Engineer: One glutamine on the target, the RNA-binding protein KhpA from Liquorilactobacillus, is met by both chains of this antibody Fv.

The target sequence is: MTEADVRQLIIAIIKPLVAKPQMISLEVSQGSHFLIFNLSVAPQDLGRVIGRNGRIANALRTLIHNTRLNGKQRVRLIIKNT

The starting design is: VH: EVQLLESGPELVRLGASVKVSCKASGYTFTSHNMYWVKQSHGKSLEWIGYIFPLDGDTSYNQKFKGKATLTVDKSSSTAFMHLNSLTSEDSAVYYCARLSLLLNNGKIRFYWGQGTSVTVSS VL: DIVMTQAAPSVPVTPGESVSISCRSSKSLVDSDGVIYLYWFLQRPGQSPQLLIYRASDRASGVPDRFSGSGSGTAFTLRISKVEAEDVGVYYCMQSNQLPLTFGGGTKLDVK

A model of the two together, with the target as the first chain:
Amino acid sequence: MTEADVRQLIIAIIKPLVAKPQMISLEVSQGSHFLIFNLSVAPQDLGRVIGRNGRIANALRTLIHNTRLNGKQRVRLIIKNT
Amino acid sequence: EVQLLESGPELVRLGASVKVSCKASGYTFTSHNMYWVKQSHGKSLEWIGYIFPLDGDTSYNQKFKGKATLTVDKSSSTAFMHLNSLTSEDSAVYYCARLSLLLNNGKIRFYWGQGTSVTVSS
Amino acid sequence: DIVMTQAAPSVPVTPGESVSISCRSSKSLVDSDGVIYLYWFLQRPGQSPQLLIYRASDRASGVPDRFSGSGSGTAFTLRISKVEAEDVGVYYCMQSNQLPLTFGGGTKLDVK
């Protein structure tokens, strides 16, 4: 998978869950050991994206954190509100 | 050092079309919605719509459907707004804008272009 | 559409005085979790708008403490204590509770 593929996967999963799609953003930053995908959503939408007891966020992280970009680069997802 | 640099002033004739550009720098262009706002002569601000550059998804204020078309060129990190069938009521300053979460302190900021003046002459 | 109304088109003020600017919405801007999707912007002469307040009361980065926002439901206030000469400009409220995003008509602060 490429970085662009991971971006599109995150957006495709998140958009149906939010009430305010105009407030979504997805920034990528380089960490020490990971390429970090920073997802921001409206405050109202944070609970929807995380899900009950964290179930949705944990499932999304499991799917993404086991991915290697171009077979090498490890990735992490961080979810924030605006 | 996020910067939104808009194209220069336009003087256009009634019934013509105009295309305003907004060149983004200092951030990953595909990561954020780009908003467009009209400021009528000296007064009101009106939201035109937004486009998400990653997938090209748009949302328009119904008032501007058929008048404005939003597009992007990802390779040049540039957003465009096309206005058709210009009338004197389209004379305004047009802004591109972007909302951001500042990762270092958790506060938000709006980034605005410098504005593009469009003047429709008869 | 949610209509945003700023009843006062301008307010004269002397430096050092305090002033309040009002904004009303045609529908409540409070959602189910108590979050209020109201923004205040300042547009200084010849400049693009800049964000002052979001979520009705949170100051944006770099905005001094003399700016404060309050209100809930349909009535909102921006208060500027100890007005300074550089506070001159037009103040706009905006709602993002629902699309389309809508702005108030603006209130010019005329600092003498």

Analyst: That is Gln22. Binder residues carry HC or LC, for heavy or light chain, numbered sequentially along each; unmarked residues are the target's. All structures and binding effects here are computed, with nothing measured.

Engineer: The first design changes LC aspartate 31 to glutamine and LC tyrosine 54 to histidine. In CDR-L1 and the framework, the old residues lie against Gln44 and graze Thr82, respectively. Would this be expected to raise or lower predicted binding?

Analyst: Neither, most likely, so the start remains the running best. LC Gln31 brushes Lys20 and Gln44, and LC His54 makes no lasting contact. Both old contacts seem peripheral.

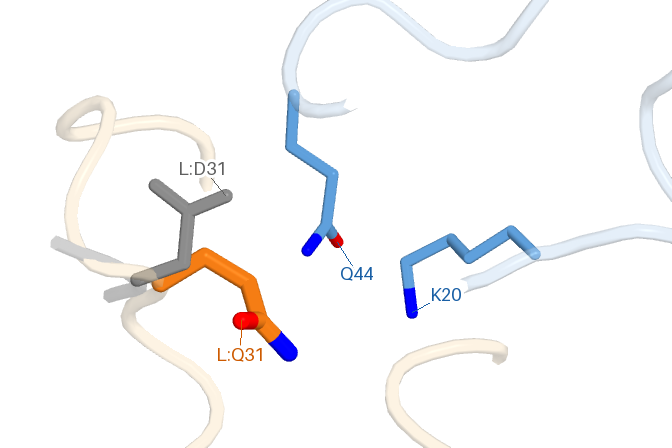
LC aspartate 31 to glutamine near Lys20 and Gln44, with old side chains gray, new ones orange and target residues blue. Only one of the repeated predictions is pictured each time, with dashes for its possible hydrogen bonds; some don't hold up in repeat predictions, and the text doesn't count them.

Engineer: Next come HC phenylalanine 52 to tyrosine, where CDR-H2 meets Ile11, and HC leucine 103 to glycine, where CDR-H3 skims Glu27, Asn38 and Lys80. Is the modelled binder stickier?

Analyst: No, predicted far less sticky, with no reliable pose. A hydroxyl may suit the greasy Ile11 patch poorly, or glycine may loosen the loop.

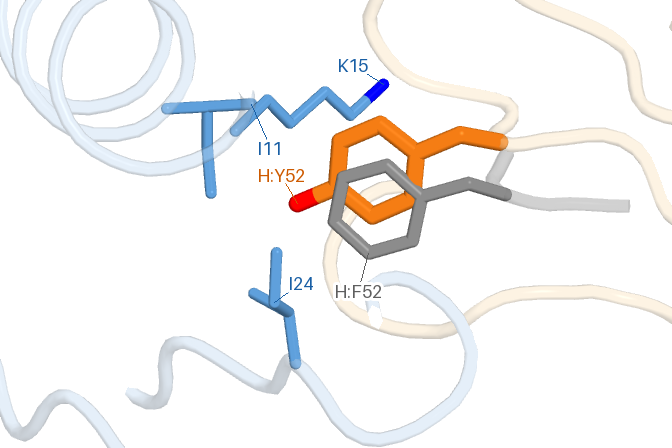
HC phenylalanine 52 to tyrosine beside Ile11, Lys15 and Ile24.

Engineer: How would predicted binding shift with HC arginine 98 to histidine and LC arginine 55 to glutamine? The former, in CDR-H3, has no regular contact; the latter, in CDR-L2, hydrogen-bonds to Asn81 and Thr82's backbone.

Analyst: It is predicted to weaken, and the pose is uncertain. Shortening LC Arg55 could cost those bonds, though HC Arg98 may also support its loop.

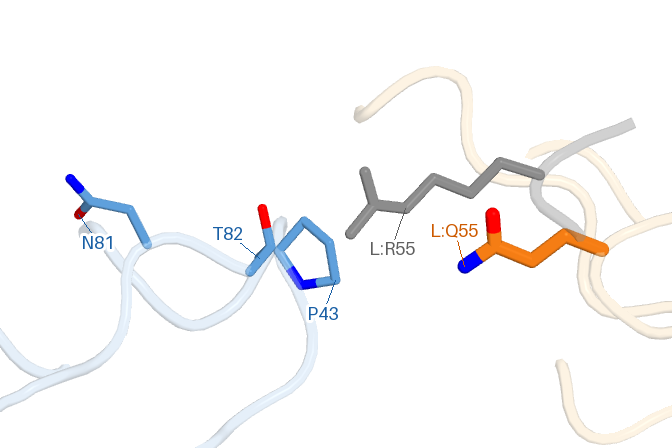
LC arginine 55 to glutamine near Pro43, Asn81 and Thr82.

Engineer: Would HC leucine 101 to glycine, at a CDR-H3 position resting on Lys80, raise or lower predicted binding?

Analyst: Raise it, the prediction says, making this the running best. Glycine has no stable contact, so contacts don't explain the gain; perhaps it relieves crowding or loop strain.

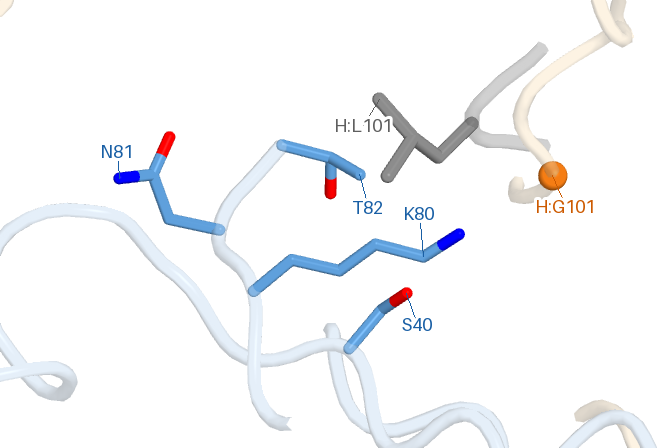
HC leucine 101 to glycine near Ser40, Lys80 and Thr82.

Engineer: Now take HC serine 31 to aspartate and LC tyrosine 37 to tryptophan. The CDR-H1 serine hydrogen-bonds to Arg7 and Leu26's backbone and touches Glu27. The CDR-L1 tyrosine contacts Lys20, Met23 and Pro43 and hydrogen-bonds to Gln44's backbone. Is this expected to be stickier?

Analyst: No, less sticky in the prediction, so neither stays. HC Asp31 forms a salt bridge with Arg7, but LC Trp37 loses the Gln44 bond, and its bulk may disturb neighbouring contacts.

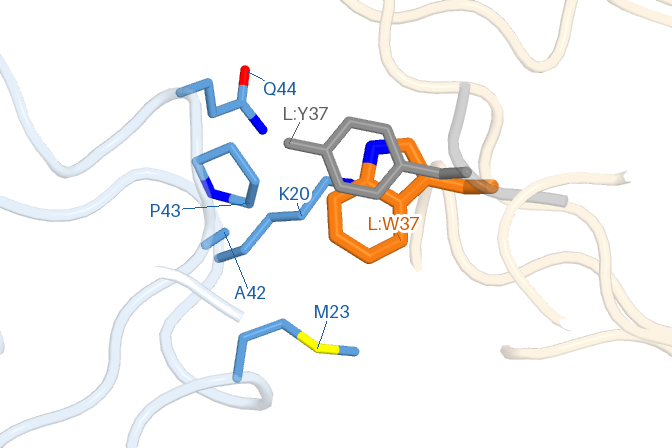
LC tyrosine 37 to tryptophan among Lys20, Met23, Pro43 and Gln44.

Engineer: How would computed binding shift if HC serine 31 to aspartate came with LC valine 35 to threonine, where CDR-L1 leans on Pro43?

Analyst: It is predicted to strengthen, and both edits join the running best. LC Thr35 still touches Pro43. HC Asp31 pairs with Arg7 and keeps the backbone bond to Leu26, while HC His32 also bonds to Leu26's backbone. That suggests tryptophan was the previous design's problem.

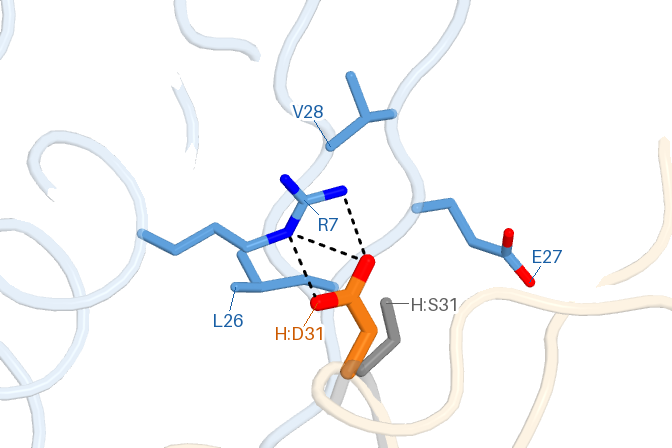
HC serine 31 to aspartate beside Arg7, Leu26 and Glu27.

Engineer: Would HC histidine 32 to tyrosine with HC serine 100 to asparagine raise or lower modelled binding? The CDR-H1 histidine touches Ser25 and hydrogen-bonds to Glu27 and Leu26's backbone; the CDR-H3 serine grazes Ser25.

Analyst: Lower it sharply, by prediction. HC Tyr32 loses the Glu27 bond, although HC Asn100 reaches the backbones of Gln22 and Ile24. Two larger residues may crowd this strand.

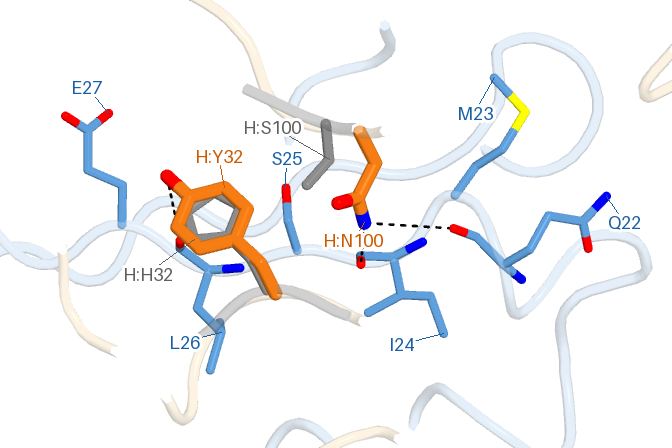
HC histidine 32 to tyrosine and HC serine 100 to asparagine along Gln22 to Glu27.

Engineer: Consider LC tyrosine 37 to threonine and LC arginine 55 to threonine. At present the tyrosine covers Lys20 and Met23, and the arginine bonds to Thr82's backbone. Is the result predicted to be stickier?

Analyst: No, far less sticky as modelled. LC Thr37 scarcely reaches Lys20 and LC Thr55 loses contact, despite a new bridge from LC Asp31 to Lys20. Both threonines look too short.

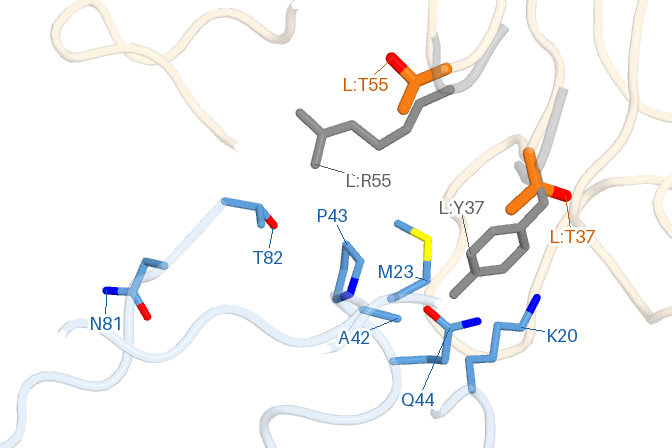
LC tyrosine 37 and LC arginine 55, each to threonine, near Lys20, Met23 and Thr82.

Engineer: At those same positions, how would predicted binding shift with LC tyrosine 37 to arginine and LC arginine 55 to lysine?

Analyst: Probably no shift, so the running best stands. Both new residues hydrogen-bond to Thr82's backbone. LC Arg37 brings positive charge near Lys20, perhaps offset by LC Asp31 bridging to that lysine. Long donors seem tolerated.

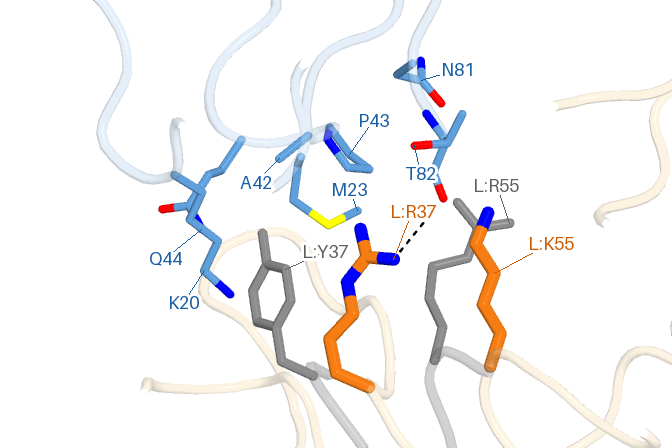
LC tyrosine 37 to arginine and LC arginine 55 to lysine near Lys20, Pro43 and Thr82.

Engineer: Would HC leucine 54 to lysine with LC aspartate 31 to serine raise or lower computed binding? The CDR-H2 leucine nestles against Arg7, Gln8 and Ile11; the aspartate touches Gln44.

Analyst: Lower it greatly, the prediction says, with no dependable pose. Lysine would put positive charge beside Arg7 and hydrophobic Ile11, a plausible cause, though the serine may contribute.

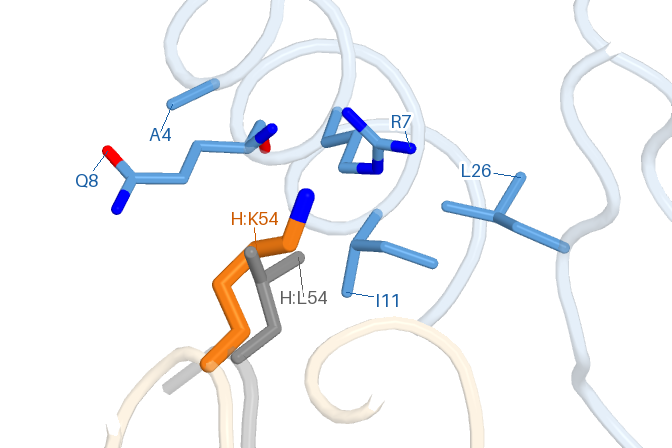
HC leucine 54 to lysine, overlaid on the earlier pose, near Arg7, Gln8 and Ile11.

Engineer: Then HC tyrosine 35 to glycine, where CDR-H1 hydrogen-bonds to Gln22's backbone, and LC aspartate 31 to isoleucine, against Gln44. Stickier, as modelled?

Analyst: No, predicted much less sticky. LC Ile31 keeps the Gln44 contact, but HC Gly35 loses its bond and probably leaves a cavity beside Gln22.

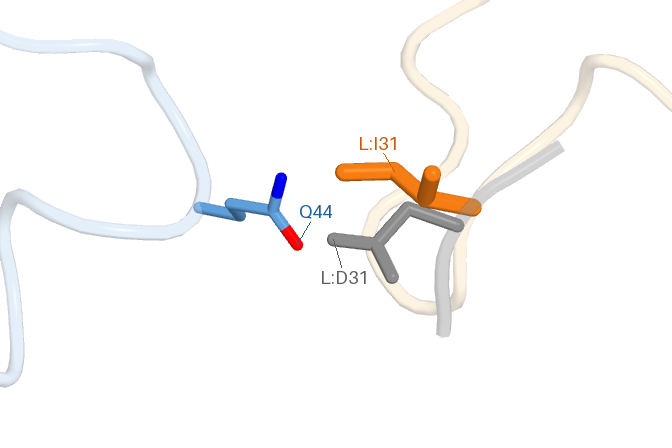
LC aspartate 31 to isoleucine beside Gln44.

Engineer: How would modelled binding shift with LC aspartate 31 to serine and LC arginine 55 to aspartate, the positions contacting Gln44 and Thr82?

Analyst: It is predicted to weaken. LC Ser31 only brushes Gln44, and LC Asp55 loses contact. Aspartate is short and cannot donate a hydrogen bond, which may explain the drop.

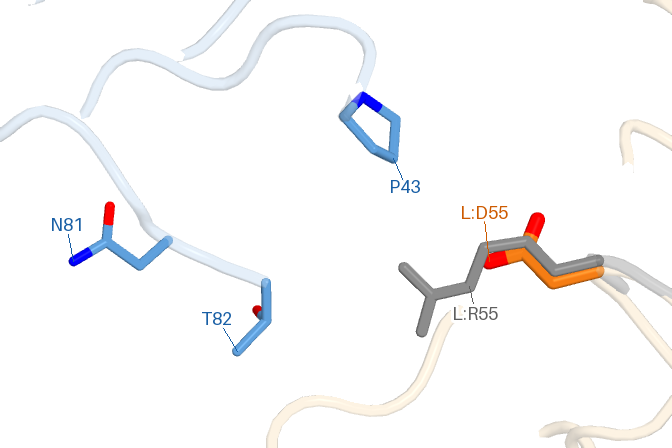
LC arginine 55 to aspartate near Pro43, Asn81 and Thr82.

Engineer: Would LC arginine 55 to aspartate raise or lower predicted binding alongside HC leucine 102 to tyrosine, where CDR-H3 presses on Lys80 and Thr82?

Analyst: It is expected to lower it. LC Asp55 again makes no lasting contact, and HC Tyr102 merely skims Ser40 and Lys80. Either loss could matter.

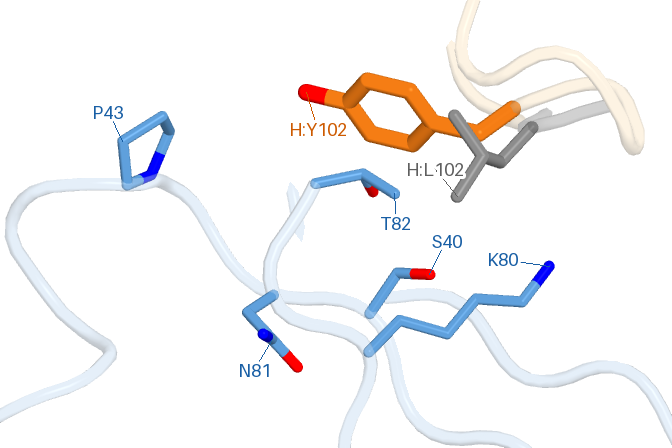
HC leucine 102 to tyrosine near Ser40, Lys80 and Thr82.

Engineer: Take HC serine 100 to arginine, by Ser25, and LC asparagine 97 to glycine, whose CDR-L3 backbone bonds to Lys20. Is that expected to be stickier?

Analyst: No, far less sticky by prediction. Yet HC Arg100 bridges to Glu27 and LC Gly97 keeps the bond, while LC Tyr37 leaves Met23. The contacts explain little; crowding or a floppier CDR-L3 might.

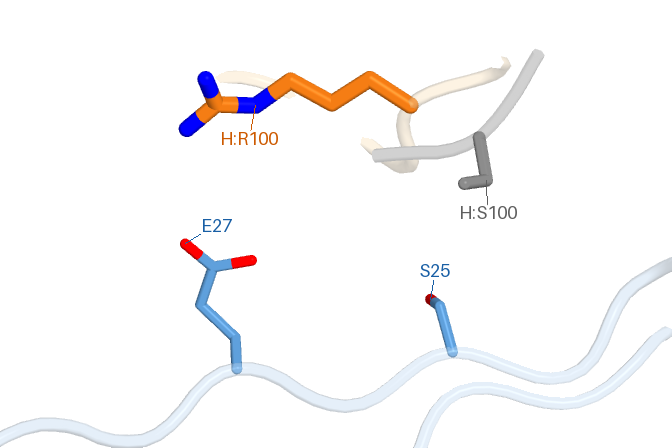
HC serine 100 to arginine near Ser25 and Glu27.

Engineer: How would computed binding shift with HC aspartate 31 to serine alone, at the position paired with Arg7 and Leu26?

Analyst: It is predicted to weaken. Serine hydrogen-bonds to Arg7 but cannot form the salt bridge, and HC His32 loses its Leu26 bond. This isolates the aspartate as helpful, probably through its charge.

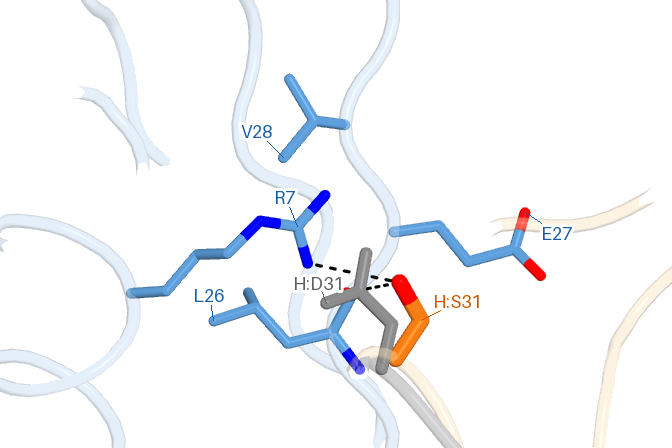
HC aspartate 31 to serine beside Arg7, Leu26 and Glu27.

Engineer: Would HC aspartate 31 to glutamate, facing Arg7, with LC leucine 99 to aspartate, where CDR-L3 lies on Gln22, raise or lower modelled binding?

Analyst: Lower it steeply, by prediction, with no trustworthy pose. Glutamate may be too long, or aspartate may bury a charge against Gln22.

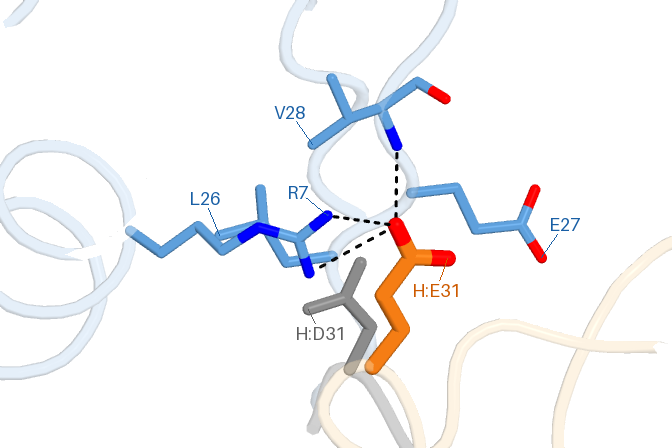
HC aspartate 31 to glutamate near Arg7, Leu26 and Glu27.

Engineer: Does HC isoleucine 108 to methionine, where CDR-H3 touches Thr82, make the modelled binder stickier?

Analyst: No, predicted about equally sticky, so isoleucine stays. Both this position and HC Leu102 lose Thr82, suggesting that packing there matters little.

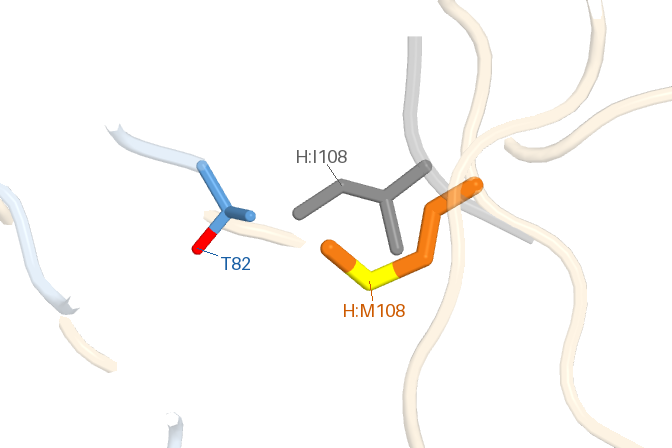
HC isoleucine 108 to methionine near Thr82.

Engineer: How would predicted binding shift with HC asparagine 104 to proline in CDR-H3 and LC aspartate 58 to asparagine in CDR-L2? Neither old residue holds a target contact.

Analyst: It is predicted to strengthen, and both edits stay. Neither new residue makes a lasting contact either. LC Asp31 bridges to Lys20, but that also occurs in designs that gain nothing. Proline may stiffen the loop, though neither edit is isolated.

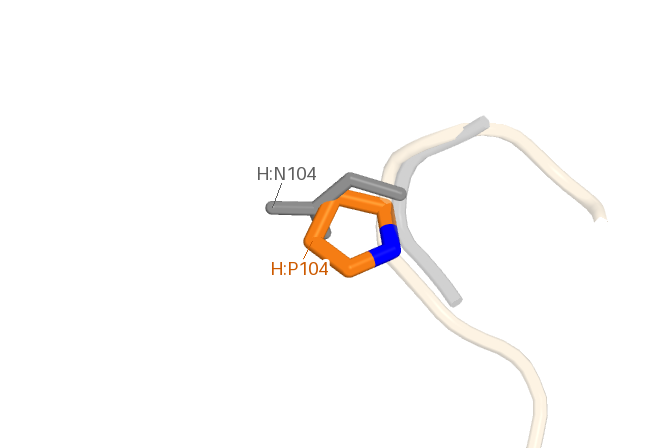
HC asparagine 104 to proline, with no target residue close enough to draw.

Engineer: Which design is best overall?

Analyst: That last one, predicted to bind far better than the start, with a confidently modelled interface. It carries HC Asp31, HC Gly101, HC Pro104, LC Thr35 and LC Asn58.

Its sequence is: VH: EVQLLESGPELVRLGASVKVSCKASGYTFTDHNMYWVKQSHGKSLEWIGYIFPLDGDTSYNQKFKGKATLTVDKSSSTAFMHLNSLTSEDSAVYYCARLSGLLPNGKIRFYWGQGTSVTVSS VL: DIVMTQAAPSVPVTPGESVSISCRSSKSLVDSDGTIYLYWFLQRPGQSPQLLIYRASNRASGVPDRFSGSGSGTAFTLRISKVEAEDVGVYYCMQSNQLPLTFGGGTKLDVK

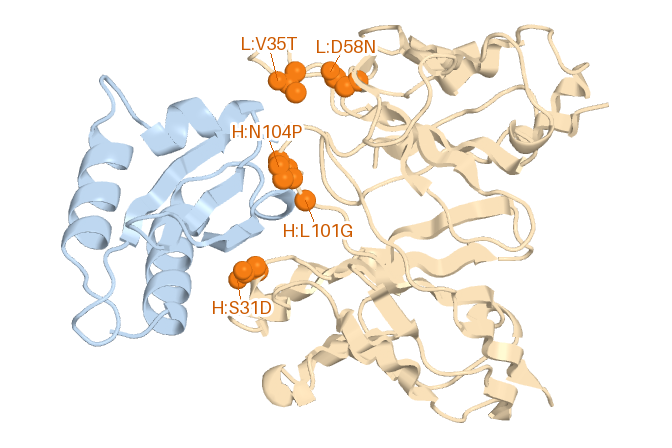
The final complex, with the target pale blue, the binder pale orange and changed side chains as orange spheres.

Engineer: What does this target want from a binder?

Analyst: The predictions favor acids facing its basic residues: HC Asp31 at Arg7, which has the clearest evidence, plus untested pairings of HC Asp55 and HC Asp57 with Lys15. They favor hydrophobic HC Phe52 and HC Leu54 on Ile11, and keeping HC Asn33, HC Tyr35, HC Tyr50 and LC Leu99 around Gln22. LC 55 seems to need a long, positive donor for Thr82's backbone, and LC 37 tyrosine or possibly arginine. In CDR-H3 they favor HC Gly101, and perhaps HC Pro104.

They disfavor enlarging HC 32 or HC 100, tryptophan or threonine at LC 37, shortening LC 55, and charging HC 54 or LC 99. Those warnings come from paired edits, so blame for any single residue remains an inference.